# Notebook: minibinder variants against SsrA-binding protein

The target is SsrA-binding protein from *Parvibaculum lavamentivorans*, possibly one domain of it.

Target sequence: MSSKSGGAKKKAGDGRKIIADNRKARFNYSIGETFEAGIELKGSEVKSLRTGQGSLNEAYAQVTRTGEVMLVNAYIPIYLQANQFNHETRRPRKLLLHKREIEKLAAAVQRQGMTVVPLRMYFTDKGRVKVEIGLAQGKKLADKRETLKERSWERDKARLMREKG

Starting minibinder: MTEEERQERNKRILREFFRELLKERGVFIYDLESIEESIEGILVDHGLDEAVEFIYFVVKEEQ

Here is the predicted structure of the unmutated complex.
Amino acid sequence: MSSKSGGAKKKAGDGRKIIADNRKARFNYSIGETFEAGIELKGSEVKSLRTGQGSLNEAYAQVTRTGEVMLVNAYIPIYLQANQFNHETRRPRKLLLHKREIEKLAAAVQRQGMTVVPLRMYFTDKGRVKVEIGLAQGKKLADKRETLKERSWERDKARLMREKG
Amino acid sequence: MTEEERQERNKRILREFFRELLKERGVFIYDLESIEESIEGILVDHGLDEAVEFIYFVVKEEQ
């Protein structure tokens, strides 16, 4: 089946084509300042992402002692046509940021106890793959419930449980 | 019913609930499989109520 219409629905409002959206991170964390990073990818990874989706659900970004930022545990599916030249799907990948941005991330992690989480991965309108990362703090329980204050769950839960036994 | 059977039943219920809610609200999700994996993970790690809260969070974000 052609996926032509599906591609158009994946665009963000600013021309980005979304490859992965880490909704779990936005659910679990209060996100502060965000940064757009480049990412070092193998050819098989770029080809895989053009025809498929990646996942950031279990990923995090780590500032190394050498001043690098690594995207850890992000999933990029194998590209079947690459055969034995494929990548490891969850290999660590270097994120490309300005030195000032790396220093800001390192300071936030070290002094403020923040976590760096990947939020989105996307193709730009120029065809480059970028990763949006953010400085994150865990949400308080009250903040989660305020965001998700949706009374219809109680009605929907009762309906669904009756139908399924 | 074993705990494993209860978990699998809860996963099925949540998947059905999520899909019905998307249909009812007219919401399209391009990464449905990825979100369903997250729902199941939250169910296992944090319980049914938190998994449902995540479902509503996702649906609200997409509306």

Structures and outcomes alike are computed: each variant is judged on a predicted complex and the score of its interface, and nothing here has been measured.

## Helix 2 and helix 3 over Asn57 and Phe27

The first variant carries one substitution on the binder's helix 2, Ser38 to Asn. By the score it is level with the starting design, which stays the current lead. Ser38 packs against the target's Lys24 and hydrogen-bonds to the target's Asn57, and Asn38 does both as well. Both side chains are small and polar, which probably explains the tie. Two new contacts elsewhere, Ile13 on the target's Lys164 and a salt bridge from Lys60 to the target's Glu150, bring no visible benefit.

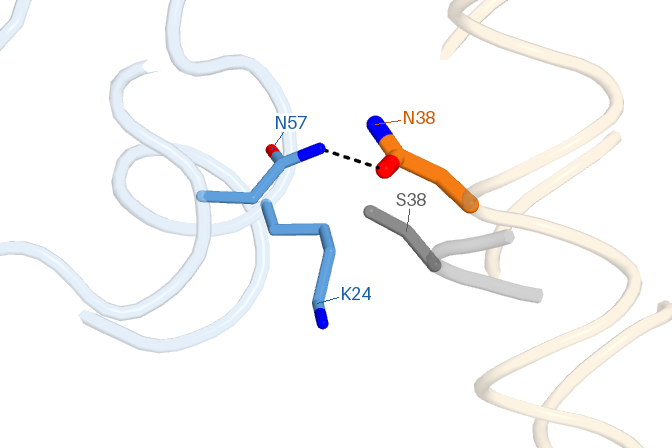
Close-up of binder Ser38 to Asn with the target's Lys24 and Asn57; the old side chain is gray, the new one orange and the target's residues blue. The close-ups each come from a single predicted structure, whose polar contacts are dashed; the text counts only contacts that most of the models share.

On helix 3, the next variant changes Glu53 to Met. It is superior by the score and becomes the current lead. Glu53 packs on the target's Phe27 and Leu148 and forms a salt bridge with the target's Arg145. Met53 gives up that charge pair but lies against Phe27, Leu141, Arg145, Leu148 and Trp153 of the target. Since most of these are nonpolar, a long, uncharged side chain likely suits the site better than an acid. The binder's Lys60 also gains a hydrogen bond to the backbone of the target's Leu148.

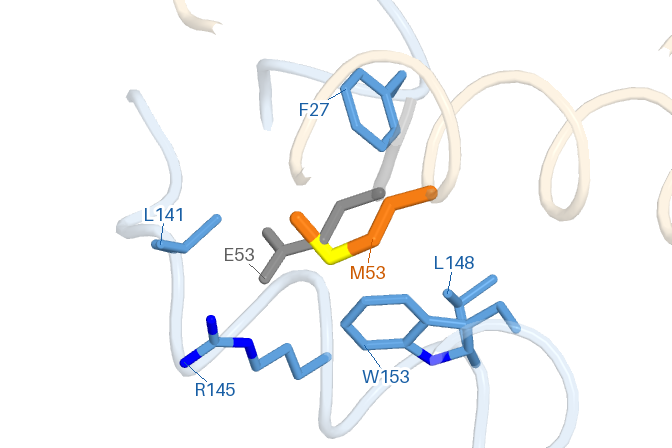
Close-up of binder Glu53 to Met with the target's Phe27, Leu141, Arg145, Leu148 and Trp153.

Back on helix 2, a variant of the Met53 design combines Ser34 to Asp with Gly41 to Ser. It is predicted to bind more tightly, and both substitutions are carried forward. Ser34 has a single hydrogen bond, to the target's Asn57. Asp34 reaches both Ser55 and Asn57 of the target, and its own backbone adds another hydrogen bond to Asn57. Gly41 has no steady contact, whereas Ser41 hydrogen-bonds to the target's Lys24. The added polar contacts plausibly help, but the pair was tried together, so the credit can't be divided.

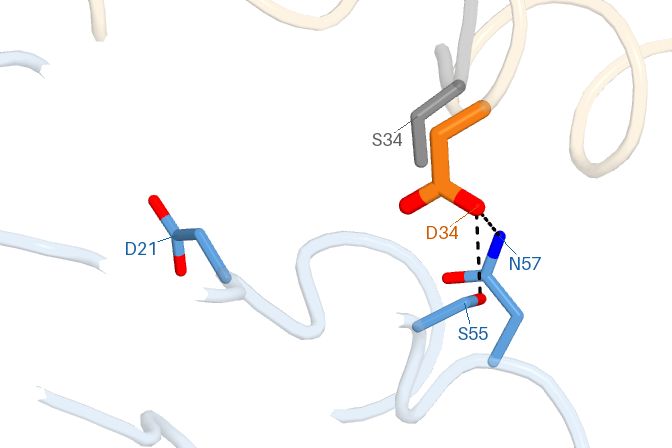
Close-up of binder Ser34 to Asp with the target's Asp21, Ser55 and Asn57.

Ile35 to Met, one turn of helix from Ser38, is tried alone. This variant is inferior by the score, and the current lead keeps Ile35. Both side chains pack on the target's Arg23, so the direct contact doesn't separate them. What changes is nearby: Asp34 loses its backbone hydrogen bond to the target's Asn57, and Ser38 no longer packs on the target's Lys24. The more flexible Met may hold this stretch less well, though that is only an inference.

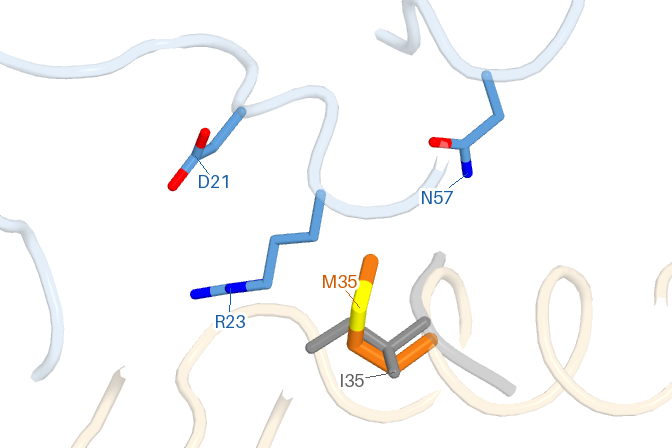
Close-up of binder Ile35 to Met with the target's Asp21, Arg23 and Asn57.

Another variant joins Glu16 to His on helix 1 with Asp34 to Leu on helix 2. It is predicted to bind more weakly than the current lead, which is unchanged. Glu16 makes a salt bridge with the target's Lys164, while His16 only grazes that lysine. Asp34's hydrogen bonds to the target's Ser55 and Asn57 disappear, and Leu34 has just slight contact with Gln53 and Gly54 of the target. Leu can't replace polar bonds of this kind, a likely part of the loss, but the two substitutions aren't separated.

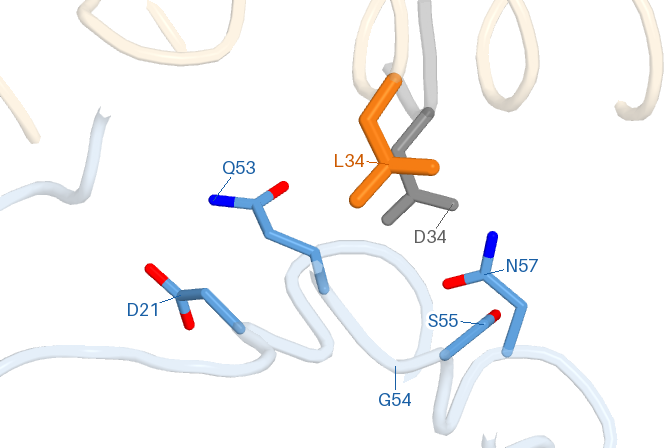
Close-up of binder Asp34 to Leu with the target's Asp21, Gln53, Gly54, Ser55 and Asn57.

## Helix 3, helix 1 and the loop between helices 1 and 2

Two helix 3 positions change together in the next variant, Asp49 to Asn and Phe54 to Ile. By the score it is far inferior, and neither substitution is kept. In the current lead, Asp49 forms a salt bridge with the target's Lys157 and packs on that lysine and on Trp153, while Phe54 covers Arg23, Lys24 and Phe27 of the target. The prediction doesn't place the altered binder reliably, so its new contacts can't be read. Losing a negative charge beside a lysine, and an aromatic ring over Phe27, could each hurt.

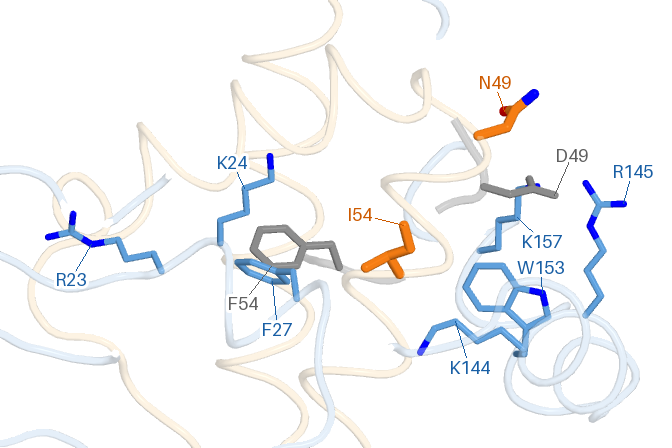
Close-up of binder Phe54 to Ile and Asp49 to Asn with the target's Arg23, Lys24, Phe27, Lys144, Arg145, Trp153 and Lys157.

Phe17 to Leu on helix 1 is paired with Tyr30 to Lys in the loop. The variant is superior by the score and takes over as the current lead. Phe17 packs on the target's Asp156 and Leu160; the smaller Leu17 keeps only Leu160. Tyr30 packs on the target's Lys10 and Gln53, and Lys30 merely brushes Gln53. Direct contact shrinks at both positions, so the listed contacts don't explain the predicted improvement, nor do they show which substitution matters.

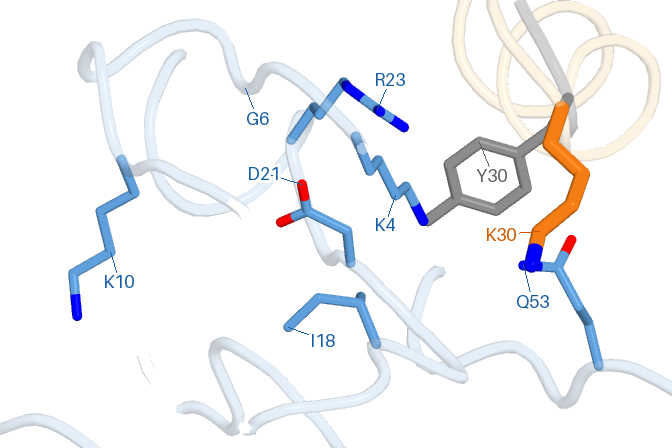
Close-up of binder Tyr30 to Lys with the target's Lys4, Gly6, Lys10, Ile18, Asp21, Arg23 and Gln53.

Leu48 to His and Val52 to Pro come next, both on helix 3. Predicted binding is much weaker, and the current lead stands. Leu48 packs on the target's Lys157 and Met161, and Val52 on Trp153 and Lys157. No trustworthy placement emerges for the variant, leaving its replacement contacts unknown. Proline commonly disrupts a helix, so Pro52 is a reasonable suspect, although His48 also puts a more polar group where a greasy one sat.

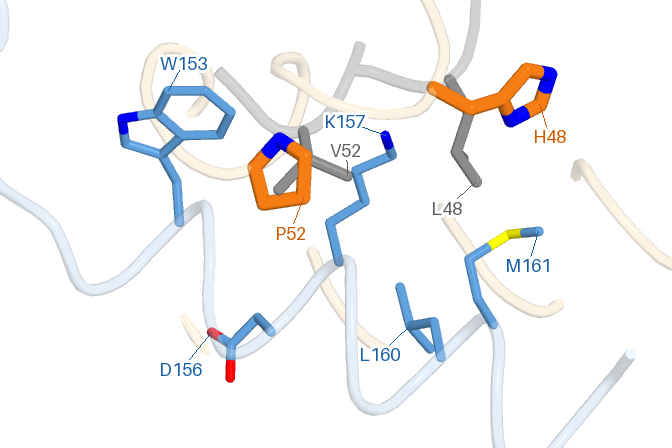
Close-up of binder Val52 to Pro and Leu48 to His, with the variant laid onto the earlier design's pose, and the target's Trp153, Asp156, Lys157, Leu160 and Met161.

Toward the end of helix 3, a variant pairs Phe57 to Val with Glu61 to Asn. It is inferior by the score, so Phe57 and Glu61 remain. Phe57 packs on the target's Arg26 and Phe27; Val57 keeps Phe27, drops Arg26 and touches Thr147 and Leu148. Glu61 has a salt bridge with the target's Arg26, and Asn61 has no steady contact at all. Neutral Asn can't supply that charge pair, which may contribute, but the smaller residue at 57 is changed at the same time.

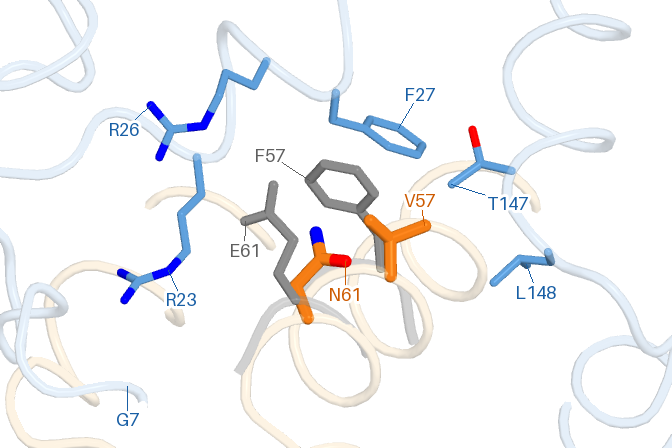
Close-up of binder Phe57 to Val and Glu61 to Asn with the target's Gly7, Arg23, Arg26, Phe27, Thr147 and Leu148.

## The charged surface around Arg23, Lys24 and Asn57

Asp34 is revisited as Ser, now together with Phe54 to Tyr. The variant is predicted to bind more weakly than the current lead, and both substitutions are dropped. Ser34 barely meets the target's Asn57, where Asp34 has hydrogen bonds to Ser55 and Asn57. Tyr54 packs on the same three target residues as Phe54: Arg23, Lys24 and Phe27. The visible loss is therefore at position 34, which hints at the cause without excluding a cost from Tyr54's added polar group.

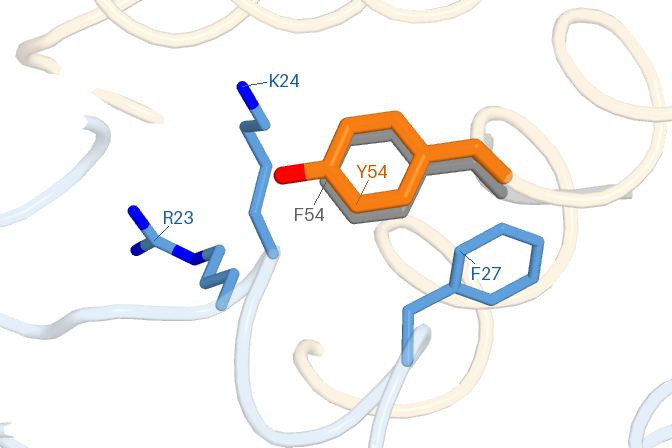
Close-up of binder Phe54 to Tyr with the target's Arg23, Lys24 and Phe27.

A further variant makes two positions plainer: Ile29 to Val in the loop and Glu62 to Leu on helix 3. It scores about the same as the current lead, which is retained. Ile29 only grazes the target's Arg23, and Val29 has no steady contact. Glu62 forms a salt bridge with Arg23 but also sits near the like-charged Asp21 of the target; Leu62 has neither interaction, only a slight touch on Arg23. An attraction and a repulsion vanish together, which may be why the balance hardly moves.

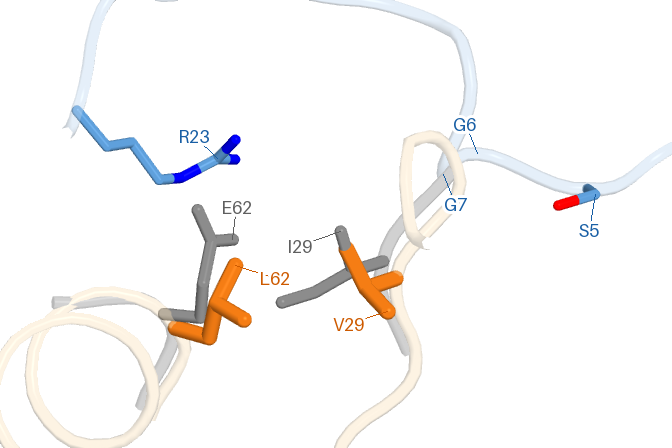
Close-up of binder Glu62 to Leu and Ile29 to Val with the target's Ser5, Gly6, Gly7 and Arg23.

Leu17 to Asn and Asp31 to Gln make up the following variant. It is inferior by the score, and the current lead holds. Asn17 still packs on the target's Leu160 and hydrogen-bonds to the backbone of Leu160 and Arg162. Gln31 replaces a salt bridge to the target's Arg23 with hydrogen bonds to the backbone of Ile19 and Asp21 and to Gln53. New salt bridges also join binder Arg9 to the target's Glu163 and binder Glu20 to the target's Lys164. Even so, Ile13 loses Leu160. The added polar contacts evidently don't compensate in the prediction, and the lost charge pair at 31 may be one reason.

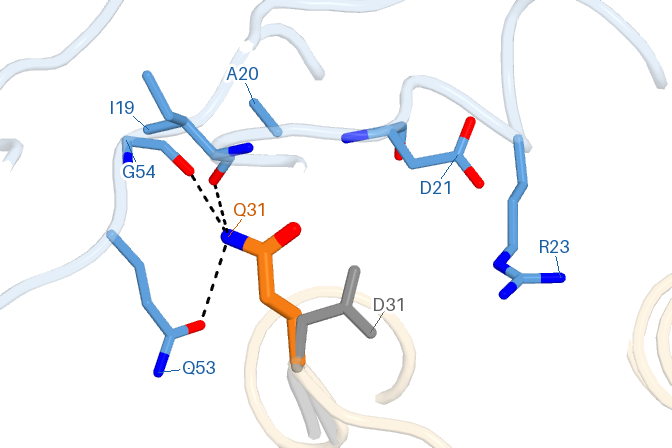
Close-up of binder Asp31 to Gln with the target's Ile19, Ala20, Asp21, Arg23, Gln53 and Gly54.

Ser41 to Tyr and Glu61 to Thr are tested as a pair. Predicted binding is weaker, and neither is adopted. Ser41's hydrogen bond to the target's Lys24 gives way to Tyr41 packing on Asn57 and Glu58 and hydrogen-bonding to Glu58. The binder's Glu37 now lies close to that same like-charged Glu58. Thr61 has no steady contact in place of Glu61's salt bridge with the target's Arg26. Loss of that charge pair could weigh on the score, but the larger Tyr41 isn't isolated from it.

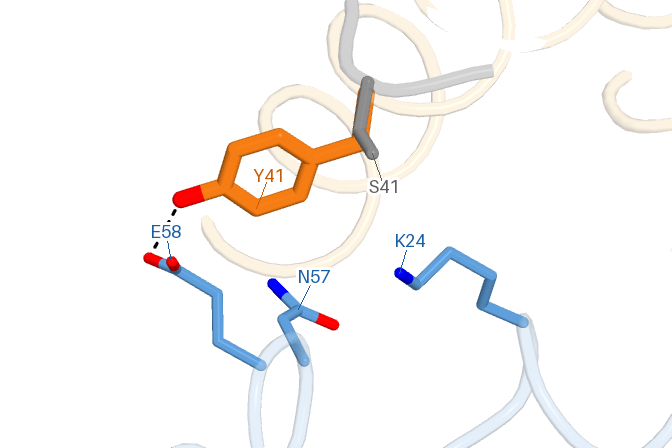
Close-up of binder Ser41 to Tyr with the target's Lys24, Asn57 and Glu58.

## The Asn28, Arg145 and Lys157 region, and the end of helix 3

His46 to Asn, late in helix 2, accompanies Glu50 to Met on helix 3. The score barely separates this variant from the current lead, so no change is made. His46 only skims the target's Asn28, and Asn46 has no steady contact. Glu50 packs on the target's Leu141 and pairs with Lys144; Met50 surrenders the salt bridge but packs on Phe27 as well as Leu141. Greasy contact may roughly repay the lost charge pair.

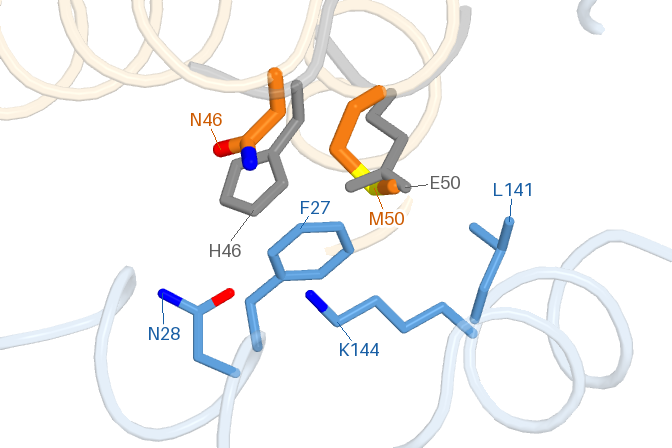
Close-up of binder Glu50 to Met and His46 to Asn with the target's Phe27, Asn28, Leu141 and Lys144.

Ile35 to Leu and Ile42 to Asn, both on helix 2, form the next variant. It is far inferior by the score, and both isoleucines stay. Leu35 still packs on the target's Arg23. Asn42 keeps the target's Lys24 and gains a hydrogen bond to Asn28, but gives up Phe27. Ser38 also stops packing on Lys24, while new polar contacts appear around it. A polar residue facing Phe27 is a plausible weakness, though Leu35 may share the blame.

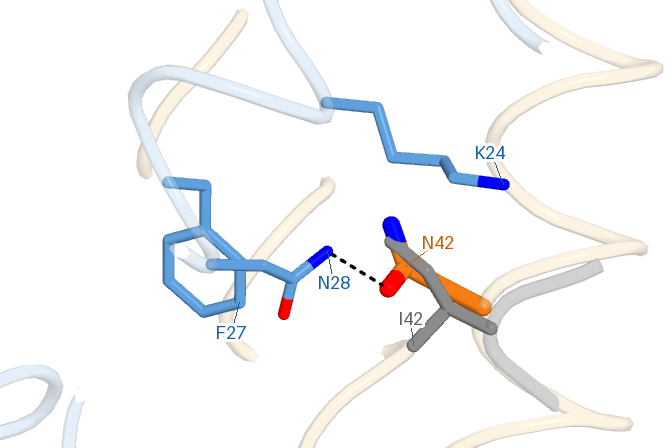
Close-up of binder Ile42 to Asn with the target's Lys24, Phe27 and Asn28.

Positions 46 and 49 now change together, His46 to Gln and Asp49 to Glu. The variant is superior by the score and becomes the current lead. Gln46 hydrogen-bonds to the target's Asn28, which His46 hardly contacts. Glu49 keeps Asp49's packing on Trp153 and Lys157 and its salt bridge with Lys157, then adds one with the target's Arg145. The longer acid probably gains from reaching two positive charges, but its share can't be separated from Gln46's.

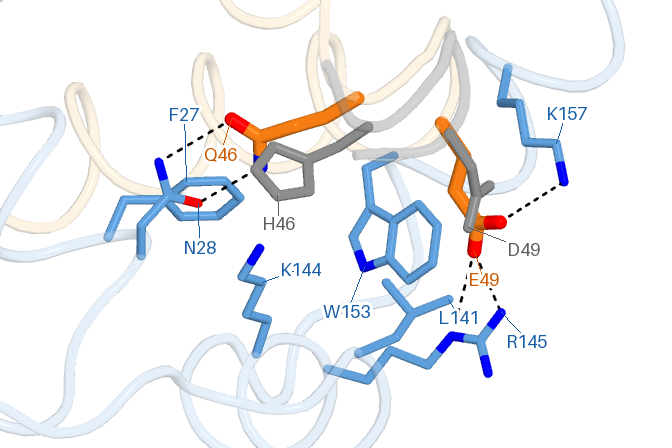
Close-up of binder Asp49 to Glu and His46 to Gln with the target's Phe27, Asn28, Leu141, Lys144, Arg145, Trp153 and Lys157.

A variant of that design reverses the charge at Glu49, to Arg, and enlarges Phe57 to Trp. It is predicted to bind more weakly, leaving the current lead in place. Arg49 loses both salt bridges and sits close to the target's like-charged Arg145, a likely penalty. Trp57 actually spreads over more of the target, packing on Arg23, Arg26, Phe27 and Leu148. Broader contact there doesn't rescue the pair, and Trp57's own effect remains unknown.

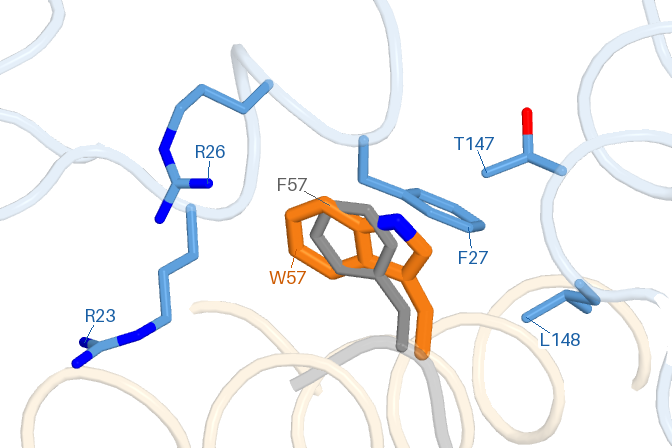
Close-up of binder Phe57 to Trp with the target's Arg23, Arg26, Phe27, Thr147 and Leu148.

Phe57 becomes Glu in the following variant, alongside Lys30 to Met in the loop. By the score it is far inferior, and Phe57 and Lys30 are kept. Neither Lys30 nor Met30 has a steady target contact. Glu57 has only faint contact with the target's Phe27, Thr147 and Leu148, where Phe57 packs on Arg26 and Phe27. Binder Lys60 also loses its hydrogen bonds to the backbone of Thr147 and Leu148. A charged side chain is probably a poor match for the nonpolar part of this site.

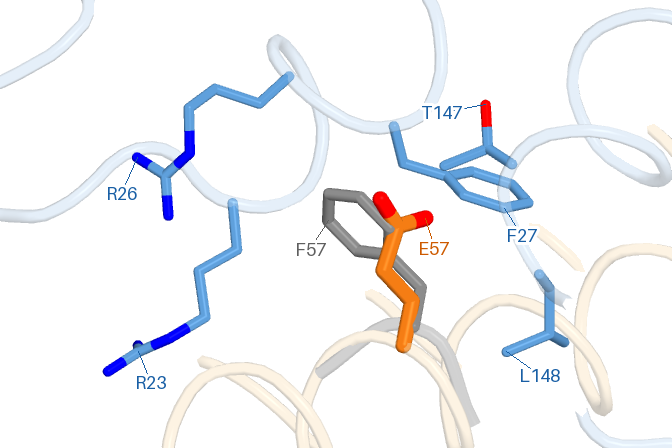
Close-up of binder Phe57 to Glu with the target's Arg23, Arg26, Phe27, Thr147 and Leu148.

One helix 3 residue changes in the last variant, Val58 to Pro. Predicted binding is far weaker, and the substitution is rejected. Val58 packs on the target's Arg23; with Pro58, the model gives no dependable arrangement from which to read contacts. Proline's tendency to break helices offers a likely explanation, since this is the only change.

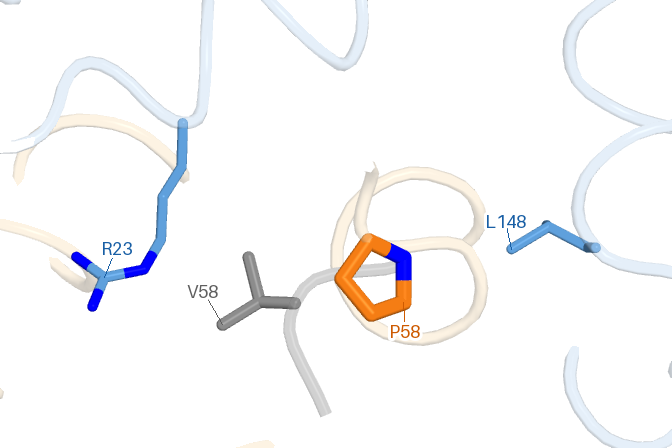
Close-up of binder Val58 to Pro, with the variant laid onto the earlier design's pose, and the target's Arg23 and Leu148.

The overall best is therefore the design with Gln46 and Glu49, which also carries Leu17, Lys30, Asp34, Ser41 and Met53. By the score it is far superior to the starting design.

Final design: MTEEERQERNKRILRELFRELLKERGVFIKDLEDIEESIESILVDQGLEEAVMFIYFVVKEEQ

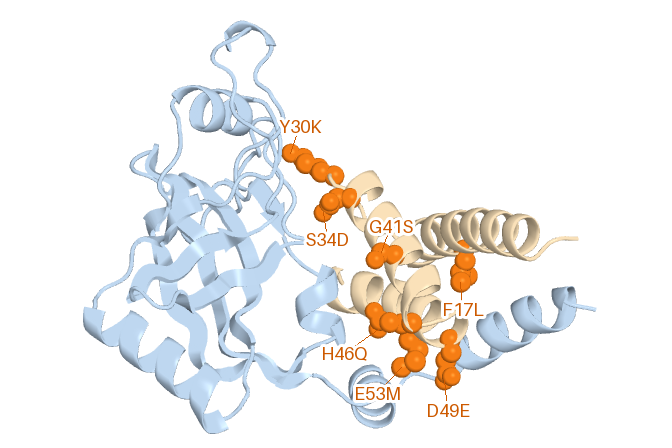
The whole final complex, with the target pale blue, the binder pale orange, and the side chains that differ from the start shown as orange spheres.

## What this target wants from a binder

The predictions favor a helix 3 that is greasy in its middle and acidic at selected points. Position 53 gives the clearest lesson: Met, tested alone, outdoes Glu against the target's Phe27, Leu141, Leu148 and Trp153. Phe54 and Phe57 cover Phe27 and its basic neighbors. Every replacement tried at either position accompanies a poorer score, but always with a second substitution, so keeping Phe is prudent rather than proven.

Acids suit the target's lysines and arginines. Glu49 faces Arg145 and Lys157, Glu61 pairs with Arg26, and Asp31 pairs with Arg23. Variants that remove these charges score worse, though each also changes another residue. Not every acid appears essential: Glu50 to Met and Glu62 to Leu each sit in a variant that holds level.

On helix 2, the predictions favor Asp34 for hydrogen bonds to Ser55 and Asn57, and Ile35 over Met against Arg23. Ile42 offers a nonpolar face to Phe27, while small polar residues suit position 38. Ser41 and Gln46 add hydrogen bonds to Lys24 and Asn28, but their separate contributions are unresolved. On helix 1, Leu17 belongs to a favored pair whose benefit the contacts leave unexplained.

What to avoid is proline within helix 3, most clearly at position 58, and positive charge facing Arg145. Polar or charged replacements where the binder meets Phe27 also look risky. Counting contacts alone is a poor guide: several variants gain hydrogen bonds or wider packing and are still predicted to bind more weakly.